The target is TsaE, the tRNA threonylcarbamoyladenosine biosynthesis protein, from the Terrabacteria group. In bacteria, it is an ATPase that helps to make a modified base found in certain tRNAs. The chain used here may be a single domain of the full protein.

Target sequence: MGKSINIISHSPEETVKIGTKIAPFIGIGKIVYLNGDLGTGKTTLVQGITSYYNCLQRAKSPTFIIISSYKGDIQVHHCDLFRINNSEEIFDLSIEEYLETGNLIIEWPEKASIYLPPPTLEINFKHTSSDTNRNIILYSENEELIDAI

The binder is a minibinder, a small protein of 89 residues.

Starting binder sequence: MRRFSRNSELWREFSRDEGGYRFELKAFRRVDGDPNRVVYKHAAIDADGEELAARAYIQTPEPITDDDFDAALALLDEFAAEFLEDRRR

Here is the predicted structure of the unmutated complex.
């Protein structure tokens, strides 16, 4: 069955640090699913990942962009499927090619779930009663990965 | 034989130089498959030809017009400005 840990983030800076801590475990060829509502910190976590790999550009989340690639020690590929209306649209993006040069971090993976490869790590973001706090739940079928974070 | 790069054809492209980088827009159309869609790709490329950053999005207009490409050009300008700002730190 897999393993989970729950982390409370009290600020965007803490969320960036979480991204930095997971980044070493999601190198080339690895896939991460980010689940959560708008504004829960998904792109903020990606900024931690791009920072870890010394990417030349800061991660951002333009609402219409489906995939952004950032060159660093590896490429970090950030895919946001929010605007996908038909799950078959994922094939226009040739995502397999991205895995040859970097990792692939996918927001809203349920929009194309039957066409996506399974994740190395799945991250669930939940609001709390506090406007600034977030529950961030890390899950992997690879229990050793969770233990090492 | 792998054919995924052949599932689309280059429809239009544009590039310009700024700040020591080349900023490219490429628009691709599917040649087979479901409804006609255009993938727009923006890229920032260094002097050695290495792609340093890229963004892509899908548009499914009917029909595809010059106004759609002009909108993609405006987005390339925004992409370039963001990239250059990040490089200046």
């Amino acid at each position: 069955m897999g393993k989970s840990i729950n982390i409370i983030s009290h600020s965007p800076e803490e969320t960036v640090k979480i991204g930095t801590k997971i980044a070493p475990f999601i190198g080339i060829g690895k896939i991460v699913y980010l689940n959560g509502d708008l504004g829960t910190g998904k792109t903020t976590l990606v900024q931690g990942i791009t920072s870890y790999y010394n990417c030349l550009q800061r991660a951002k989340s333009p609402t219409f962009i489906i995939i952004s690639s950032y060159k660093g020690d590896i490429q970090v590929h950030h895919c946001d499927l929010f605007r996908i209306n038909n799950s078959e649209e994922i094939f226009d993006l040739s995502i397999e090619e991205y895995l040859e040069t970097g990792n692939l971090i996918i927001e809203w993976p349920e929009k194309a779930s039957i066409y996506l490869p399974p994740p190395t790590l799945e991250i669930n973001f939940k609001h709390t009663s506090s406007d600034t706090n977030r529950n961030i739940i890390l899950y992997s079928e690879n229990e050793e990965l969770i233990d090492a974070i | 034989m792998r054919r995924f790069s052949r599932n689309s054809e280059l429809w239009r492209e544009f590039s310009r130089d700024e700040g020591g980088y080349r900023f490219e827009l490429k628009a691709f159309r599917r040649v087979d498959g479901d409804p006609n869609r255009v993938v727009y790709k923006h890229a920032a490329i260094d002097a050695d030809g290495e792609e340093l950053a890229a963004r892509a999005y899908i548009q499914t207009p009917e029909p595809i017009t010059d106004d759609d490409f002009d909108a993609a050009l405006a987005l390339l300008d925004e992409f370039a400005a963001e990239f250059l700002e990040d490089r200046r730190r």

The site on the target combines several kinds of surface. One strand, running from Ile66 to Lys71, offers an exposed backbone edge. Beside it lies a greasy patch that includes Phe64 and Ile65. A helix carries the acidic residues Glu88, Glu89 and Asp92 along with Phe91 and Leu93, and Lys60 and Lys71 add positive charge elsewhere. The starting binder lays its own fourth strand, residues 52 to 58, along the target's strand, while its first helix reaches Gln57 and Phe64 and its arginines 30 and 37 face Asp92. Every structure and every effect on binding described here is computed, not measured at the bench. In what follows, "the parent" is the best design so far, and each variant is compared with it.

The first variant combines two substitutions, glutamate 50 to tyrosine and leucine 52 to glutamate. In the parent, Glu50 packs against the target's Lys71 and forms a salt bridge with it. Leu52, at the start of strand 4, packs on Leu56 and Lys71 and pairs with Lys71 through the backbone. The variant is thought to leave this binder about as able to bind the target, so the parent stays. Tyr50 still packs on Lys71 but has no salt bridge, and Glu52 keeps only the backbone pairing. The retained backbone bond may help to explain the tolerance, though the two changes cannot be separated.

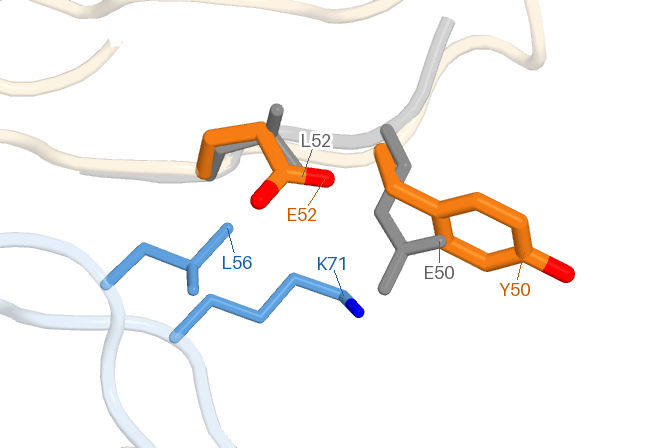
Glutamate 50 to tyrosine and leucine 52 to glutamate, with the old side chains gray, the new ones orange, and the target's Leu56 and Lys71 blue. In every panel, a dashed line is a polar contact in that particular model; the text goes by what most predictions agree on, which may be fewer bonds.

The next substitution is leucine 75 to isoleucine, on the binder's first helix. Leu75 packs on the target's Phe64. In the prediction, this variant behaves as a binder roughly equivalent to the parent, which is kept. Ile75 packs on Phe64 as well. The likely reason is simple: the two side chains are equally greasy and the same size.

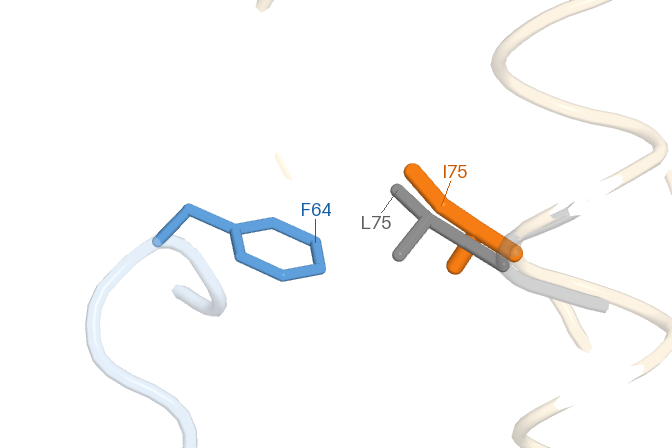
Leucine 75 to isoleucine, beside the target's Phe64.

Next comes alanine 54 to isoleucine, in the middle of strand 4. Ala54 contributes a backbone hydrogen bond with the target's Ser69, and its small side chain adds little. The variant will presumably show predicted binding about on par with the parent, so it is not carried forward. Ile54 keeps the backbone bond and also packs on Ser69. Serine is small and polar, so the extra greasy contact probably gains little.

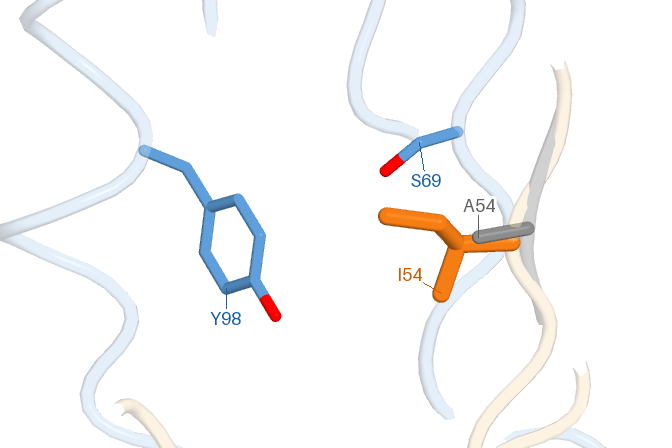
Alanine 54 to isoleucine, near the target's Ser69 and Tyr98.

Another variant pairs arginine 3 to histidine with arginine 30 to alanine. Arg3, in the binder's leading loop, has no steady contact with the target, whereas Arg30, on strand 2, forms a salt bridge with Asp92. Probably, the pair leaves the binder binding the target more tightly, and this variant becomes the new parent. His3 sits loosely near Phe91 and Tyr115, and Ala30 is only distantly in reach of Asp92. Meanwhile the binder's unchanged Arg6 now hydrogen-bonds to the backbone of Glu88, pairs with Phe91 through the backbone and packs on Phe91. These new contacts may outweigh the lost salt bridge, but nothing shows which substitution matters.

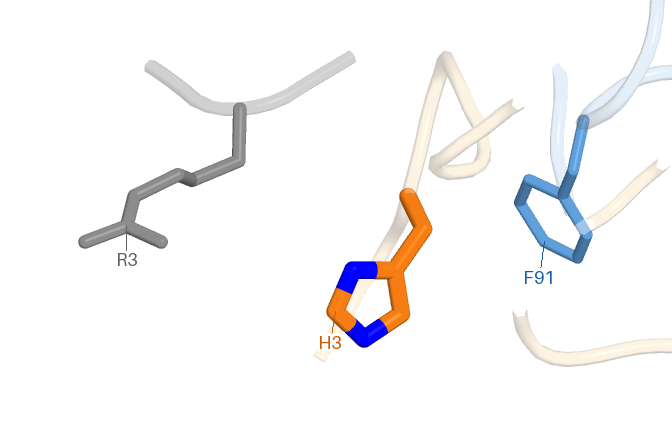
Arginine 3 to histidine, with the old binder laid onto the new pose, near the target's Phe91.

The following variant changes alanine 54 to tyrosine and leucine 75 to tryptophan. In the parent, Ala54 supplies the backbone bond with Ser69 and Leu75 packs on Phe64. The double variant is likely a far poorer binder than the parent, which stays in place. The model does not settle on a trustworthy placement for the complex, so no new contacts can be read from it. Both new side chains are much bulkier than the old ones, and crowding is a reasonable suspicion, but either one could be responsible.

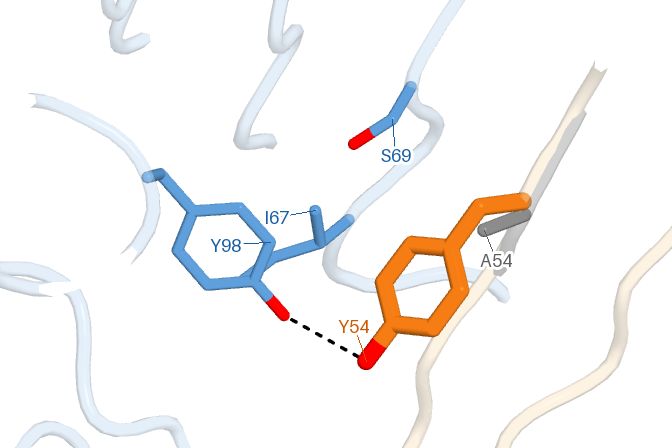
Alanine 54 to tyrosine, near the target's Ile67, Ser69 and Tyr98.

Alanine 53 to valine is the next substitution, also on strand 4. Ala53 lies only loosely near the target's Gln57 and Ser69. This variant is thought to leave the binder about as able to bind the target, and the parent is retained. Val53 packs on Gln57 and Tyr70, and the binder's Glu82 now packs on Lys60 and forms a salt bridge with it. Against that, Arg6 no longer packs on Asp92, nor Leu75 on Phe64. The gains and losses may roughly cancel.

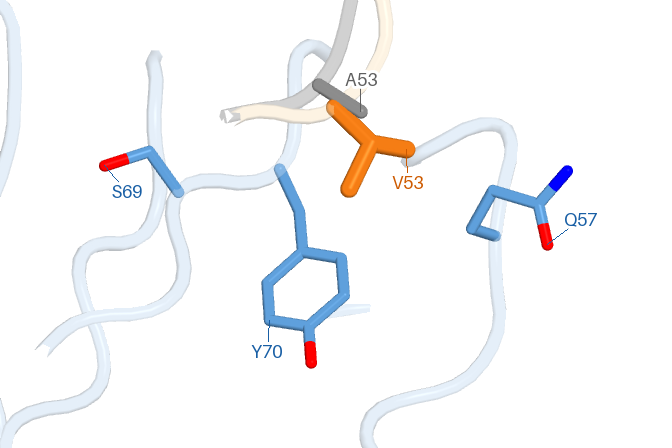
Alanine 53 to valine, near the target's Gln57, Ser69 and Tyr70.

In the next variant, tyrosine 57 becomes lysine. Tyr57, on strand 4, packs its ring on the target's Phe64 and Ile65. In the prediction, the variant behaves as a compromised binder, and the parent stands. Lys57 lies only loosely near Phe64, Ile65 and Ile66, and the packing of Arg6 on Asp92 and of Leu75 on Phe64 is lost too. A charged side chain is probably a poor substitute for an aromatic ring against such a greasy patch.

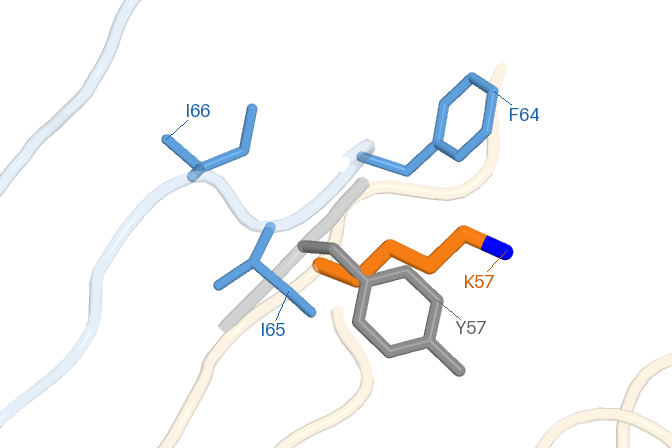
Tyrosine 57 to lysine, near the target's Phe64, Ile65 and Ile66.

Two substitutions come together again: glutamate 50 to methionine and arginine 55 to lysine. Glu50 packs on Lys71 and forms a salt bridge with it, while Arg55 packs on Pro62 and Ile65. The variant is predicted to bind the target less strongly than the parent, so it is set aside. Met50 still packs on Lys71 but without the salt bridge. Lys55 touches Ile65 and Ser68 but not Pro62, and Arg6 loses its contacts with Glu88 and Phe91. The contacts do not settle the cause, since tyrosine at position 50 also lacked the salt bridge and, beside another change, came out level.

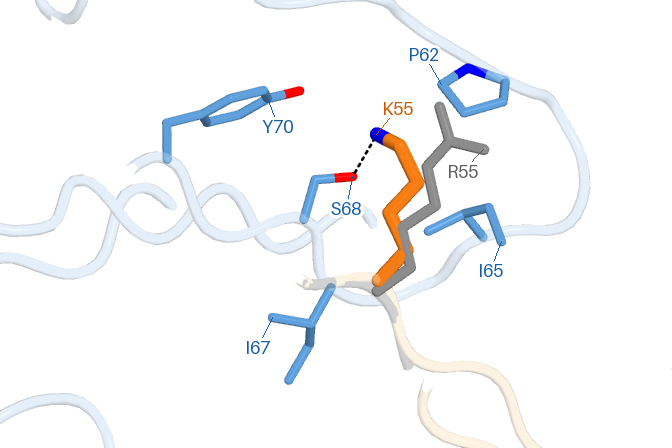
Arginine 55 to lysine, near the target's Pro62, Ile65, Ile67, Ser68 and Tyr70.

Arginine 6 to serine tests the leading loop directly. Arg6 forms salt bridges with the target's Glu88 and Asp92, hydrogen-bonds to the backbone of Glu88, pairs with Phe91 through the backbone, and packs on Phe91 and Asp92. Probably, the substitution leaves the binder binding the target about as tightly, and the parent is unchanged. Ser6 is merely close to Phe91, Asp92 and Ser94. The contacts do not explain why so much can be lost at so little predicted cost.

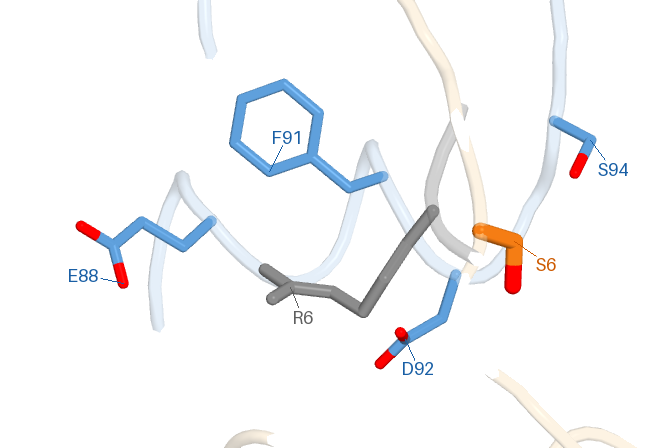
Arginine 6 to serine, near the target's Glu88, Phe91, Asp92 and Ser94.

Leucine 52 to phenylalanine returns to the start of strand 4. Leu52 packs on Leu56 and Lys71 and shares a backbone hydrogen bond with Lys71. The variant is likely about on par with the parent, which is kept. Phe52 reproduces all of these contacts, although Arg6 stops packing on Asp92. Both side chains are greasy, which probably makes them interchangeable here.

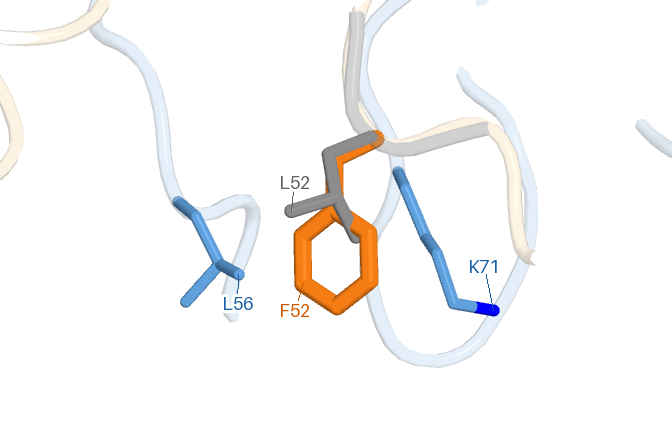
Leucine 52 to phenylalanine, near the target's Leu56 and Lys71.

The next substitution is lysine 41 to arginine, on strand 3. Lys41 is only loosely near the target's Tyr98. This variant is thought to leave the binder about as able to bind the target, so the parent remains. Arg41 is also only loosely near Tyr98, and Arg6 loses its hydrogen bond to the backbone of Glu88. The positive charge is the same as before, and so little contact probably leaves little to change.

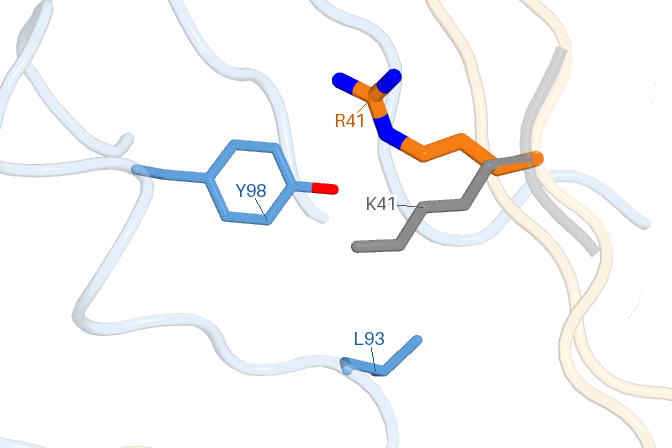
Lysine 41 to arginine, near the target's Leu93 and Tyr98.

Another double variant changes phenylalanine 4 to valine and arginine 55 to valine. Phe4, in the leading loop, packs on Glu96, and Arg55 packs on Pro62 and Ile65. In the prediction, the variant behaves as a binder about equivalent to the parent, and it is not carried forward. Val4 has no steady contact, while Val55 packs on Ile65 and Ser68. Arg6 also loses its hydrogen bond to the backbone of Glu88 and its packing on Asp92. A greasy valine may suit Ile65 well enough, but the effects of the two changes remain entangled.

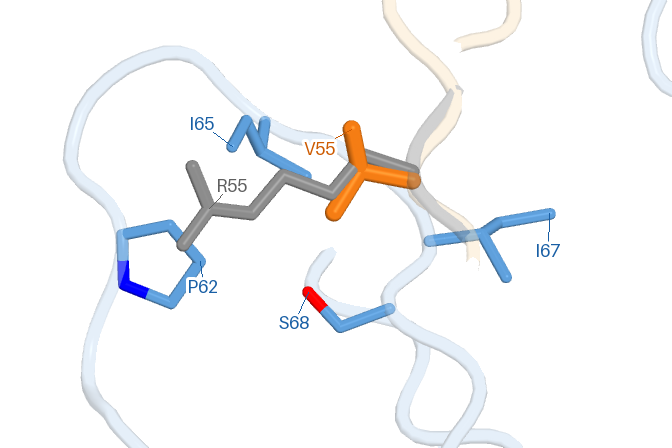
Arginine 55 to valine, near the target's Pro62, Ile65, Ile67 and Ser68.

In the next variant, threonine 60 becomes arginine, in the loop after strand 4. Thr60 lies only loosely near the target's Glu89. The variant is predicted to bind the target more strongly than the parent, and it becomes the new parent. Arg60 forms a salt bridge with Glu89 and packs on Asn85. The likely reason is charge: a positive side chain now meets an acidic residue that threonine could not pair with.

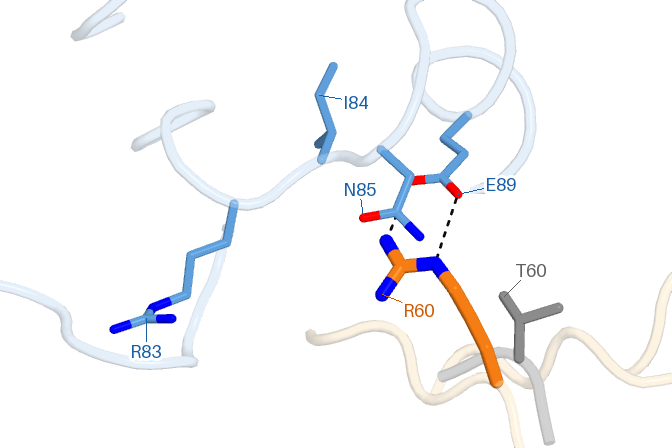
Threonine 60 to arginine, near the target's Arg83, Ile84, Asn85 and Glu89.

Next, tyrosine 57 changes to glutamate together with arginine 60 to leucine. Tyr57 packs on Phe64 and Ile65, and Arg60 packs on Asn85 and pairs with Glu89. Probably, the double substitution leaves the binder binding the target far less tightly, and the parent is kept. No dependable arrangement of the complex emerges, so there are no contacts to compare. The variant removes both an aromatic ring from a greasy patch and a charge that matched Glu89. Either loss could matter, and the shares cannot be told apart.

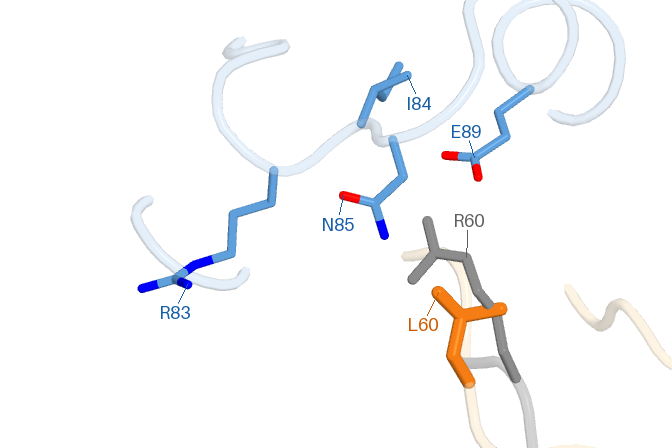
Arginine 60 to leucine, near the target's Arg83, Ile84, Asn85 and Glu89.

Glutamate 51 to glutamine follows, in the loop just before strand 4. Glu51 uses its backbone to hydrogen-bond with the target's Gln75. The variant is likely a better binder than the parent, and it becomes the new parent. Gln51 makes the same backbone bond, so the contacts do not explain the gain. The substitution does remove a negative charge while barely altering size, which may be relevant.

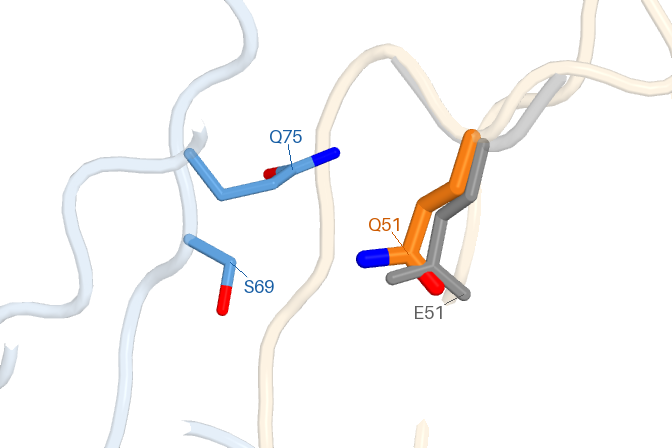
Glutamate 51 to glutamine, near the target's Ser69 and Gln75.

Alanine 56 to valine comes next, on strand 4. Ala56 makes backbone hydrogen bonds with the target's Ile66 and Ile67. This variant is thought to leave the binder about as able to bind the target, so the parent holds. Val56 keeps those bonds and adds packing on Ile67. The added greasy surface is small, which may be why it changes so little.

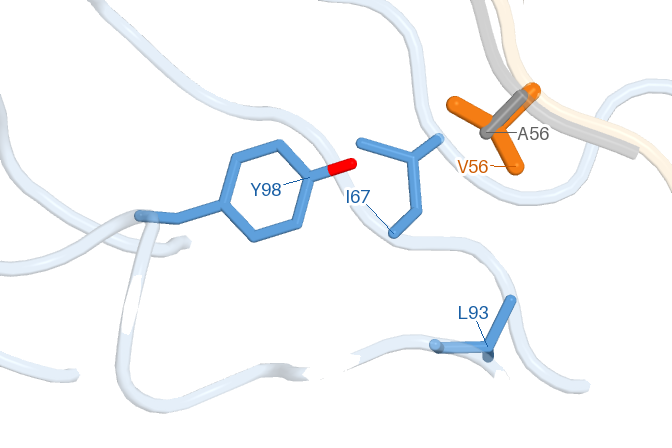
Alanine 56 to valine, near the target's Ile67, Leu93 and Tyr98.

A further variant joins arginine 6 to lysine with arginine 87 to alanine. Arg6 hydrogen-bonds to the backbone of Glu88, pairs with Phe91 through the backbone, packs on Phe91 and forms a salt bridge with Asp92. Arg87, on the first helix, packs on Leu56. In the prediction, the variant behaves as a binder about equivalent to the parent, which is retained. Neither Lys6 nor Ala87 has a steady contact. As with serine at position 6, the contacts do not explain the tolerance.

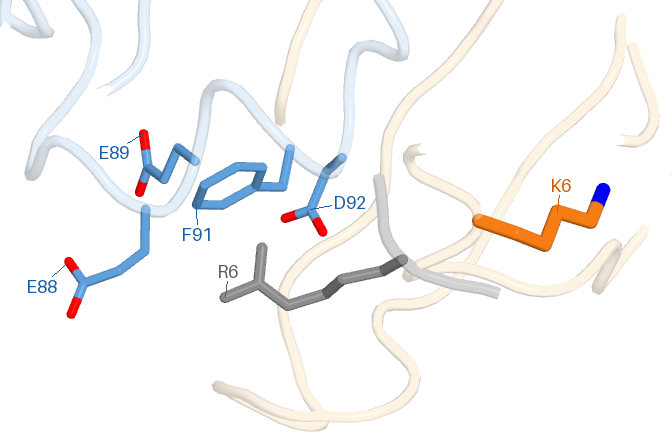
Arginine 6 to lysine, near the target's Glu88, Glu89, Phe91 and Asp92.

The best design overall is therefore the glutamine 51 variant, which also carries histidine 3, alanine 30 and arginine 60. It is predicted to bind far better than the starting binder, and its modelled interface is a confident one.

Best binder sequence: MRHFSRNSELWREFSRDEGGYRFELKAFRAVDGDPNRVVYKHAAIDADGEQLAARAYIQRPEPITDDDFDAALALLDEFAAEFLEDRRR

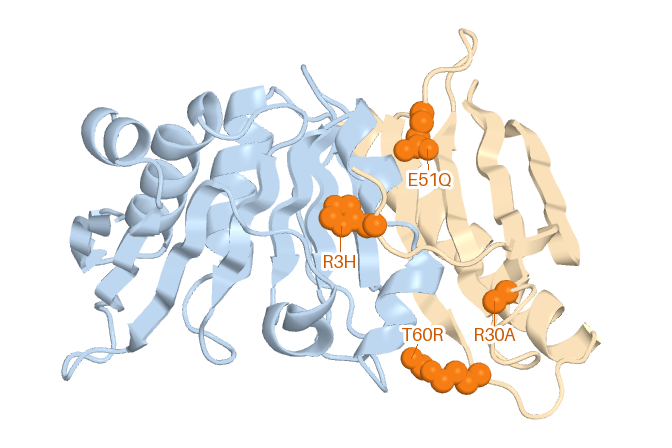
The whole complex, target pale blue and binder pale orange, with the side chains that differ from the starting binder as orange spheres.

What the predictions favor for this target begins with a strand laid along its exposed edge. Binder residues 52, 54 and 56 pair through their backbones with Lys71, Ser69, Ile66 and Ile67, and modest greasy side chains there change little. Bulk deserves caution: tyrosine at 54 came with a severe predicted loss, though tryptophan at 75 arrived with it.

Position 57 wants an aromatic side chain against Phe64 and Ile65. Lysine alone weakens predicted binding, and glutamate appears in a variant that fares far worse, though alongside the loss of Arg60. Position 75 wants a medium-sized greasy residue facing Phe64, with leucine and isoleucine about equal.

Position 60 favors arginine, which can meet Glu89. Position 51 favors glutamine over glutamate, for reasons the contacts do not reveal. Histidine 3 and alanine 30 help as a pair, with the credit unassigned.

Finally, a busy set of contacts is not proof of importance. Arg6 touches much of the acidic helix, yet serine in its place is predicted to cost little. It is safer to protect the aromatic contact at 57 and the charge match at 60 than to value every contact equally.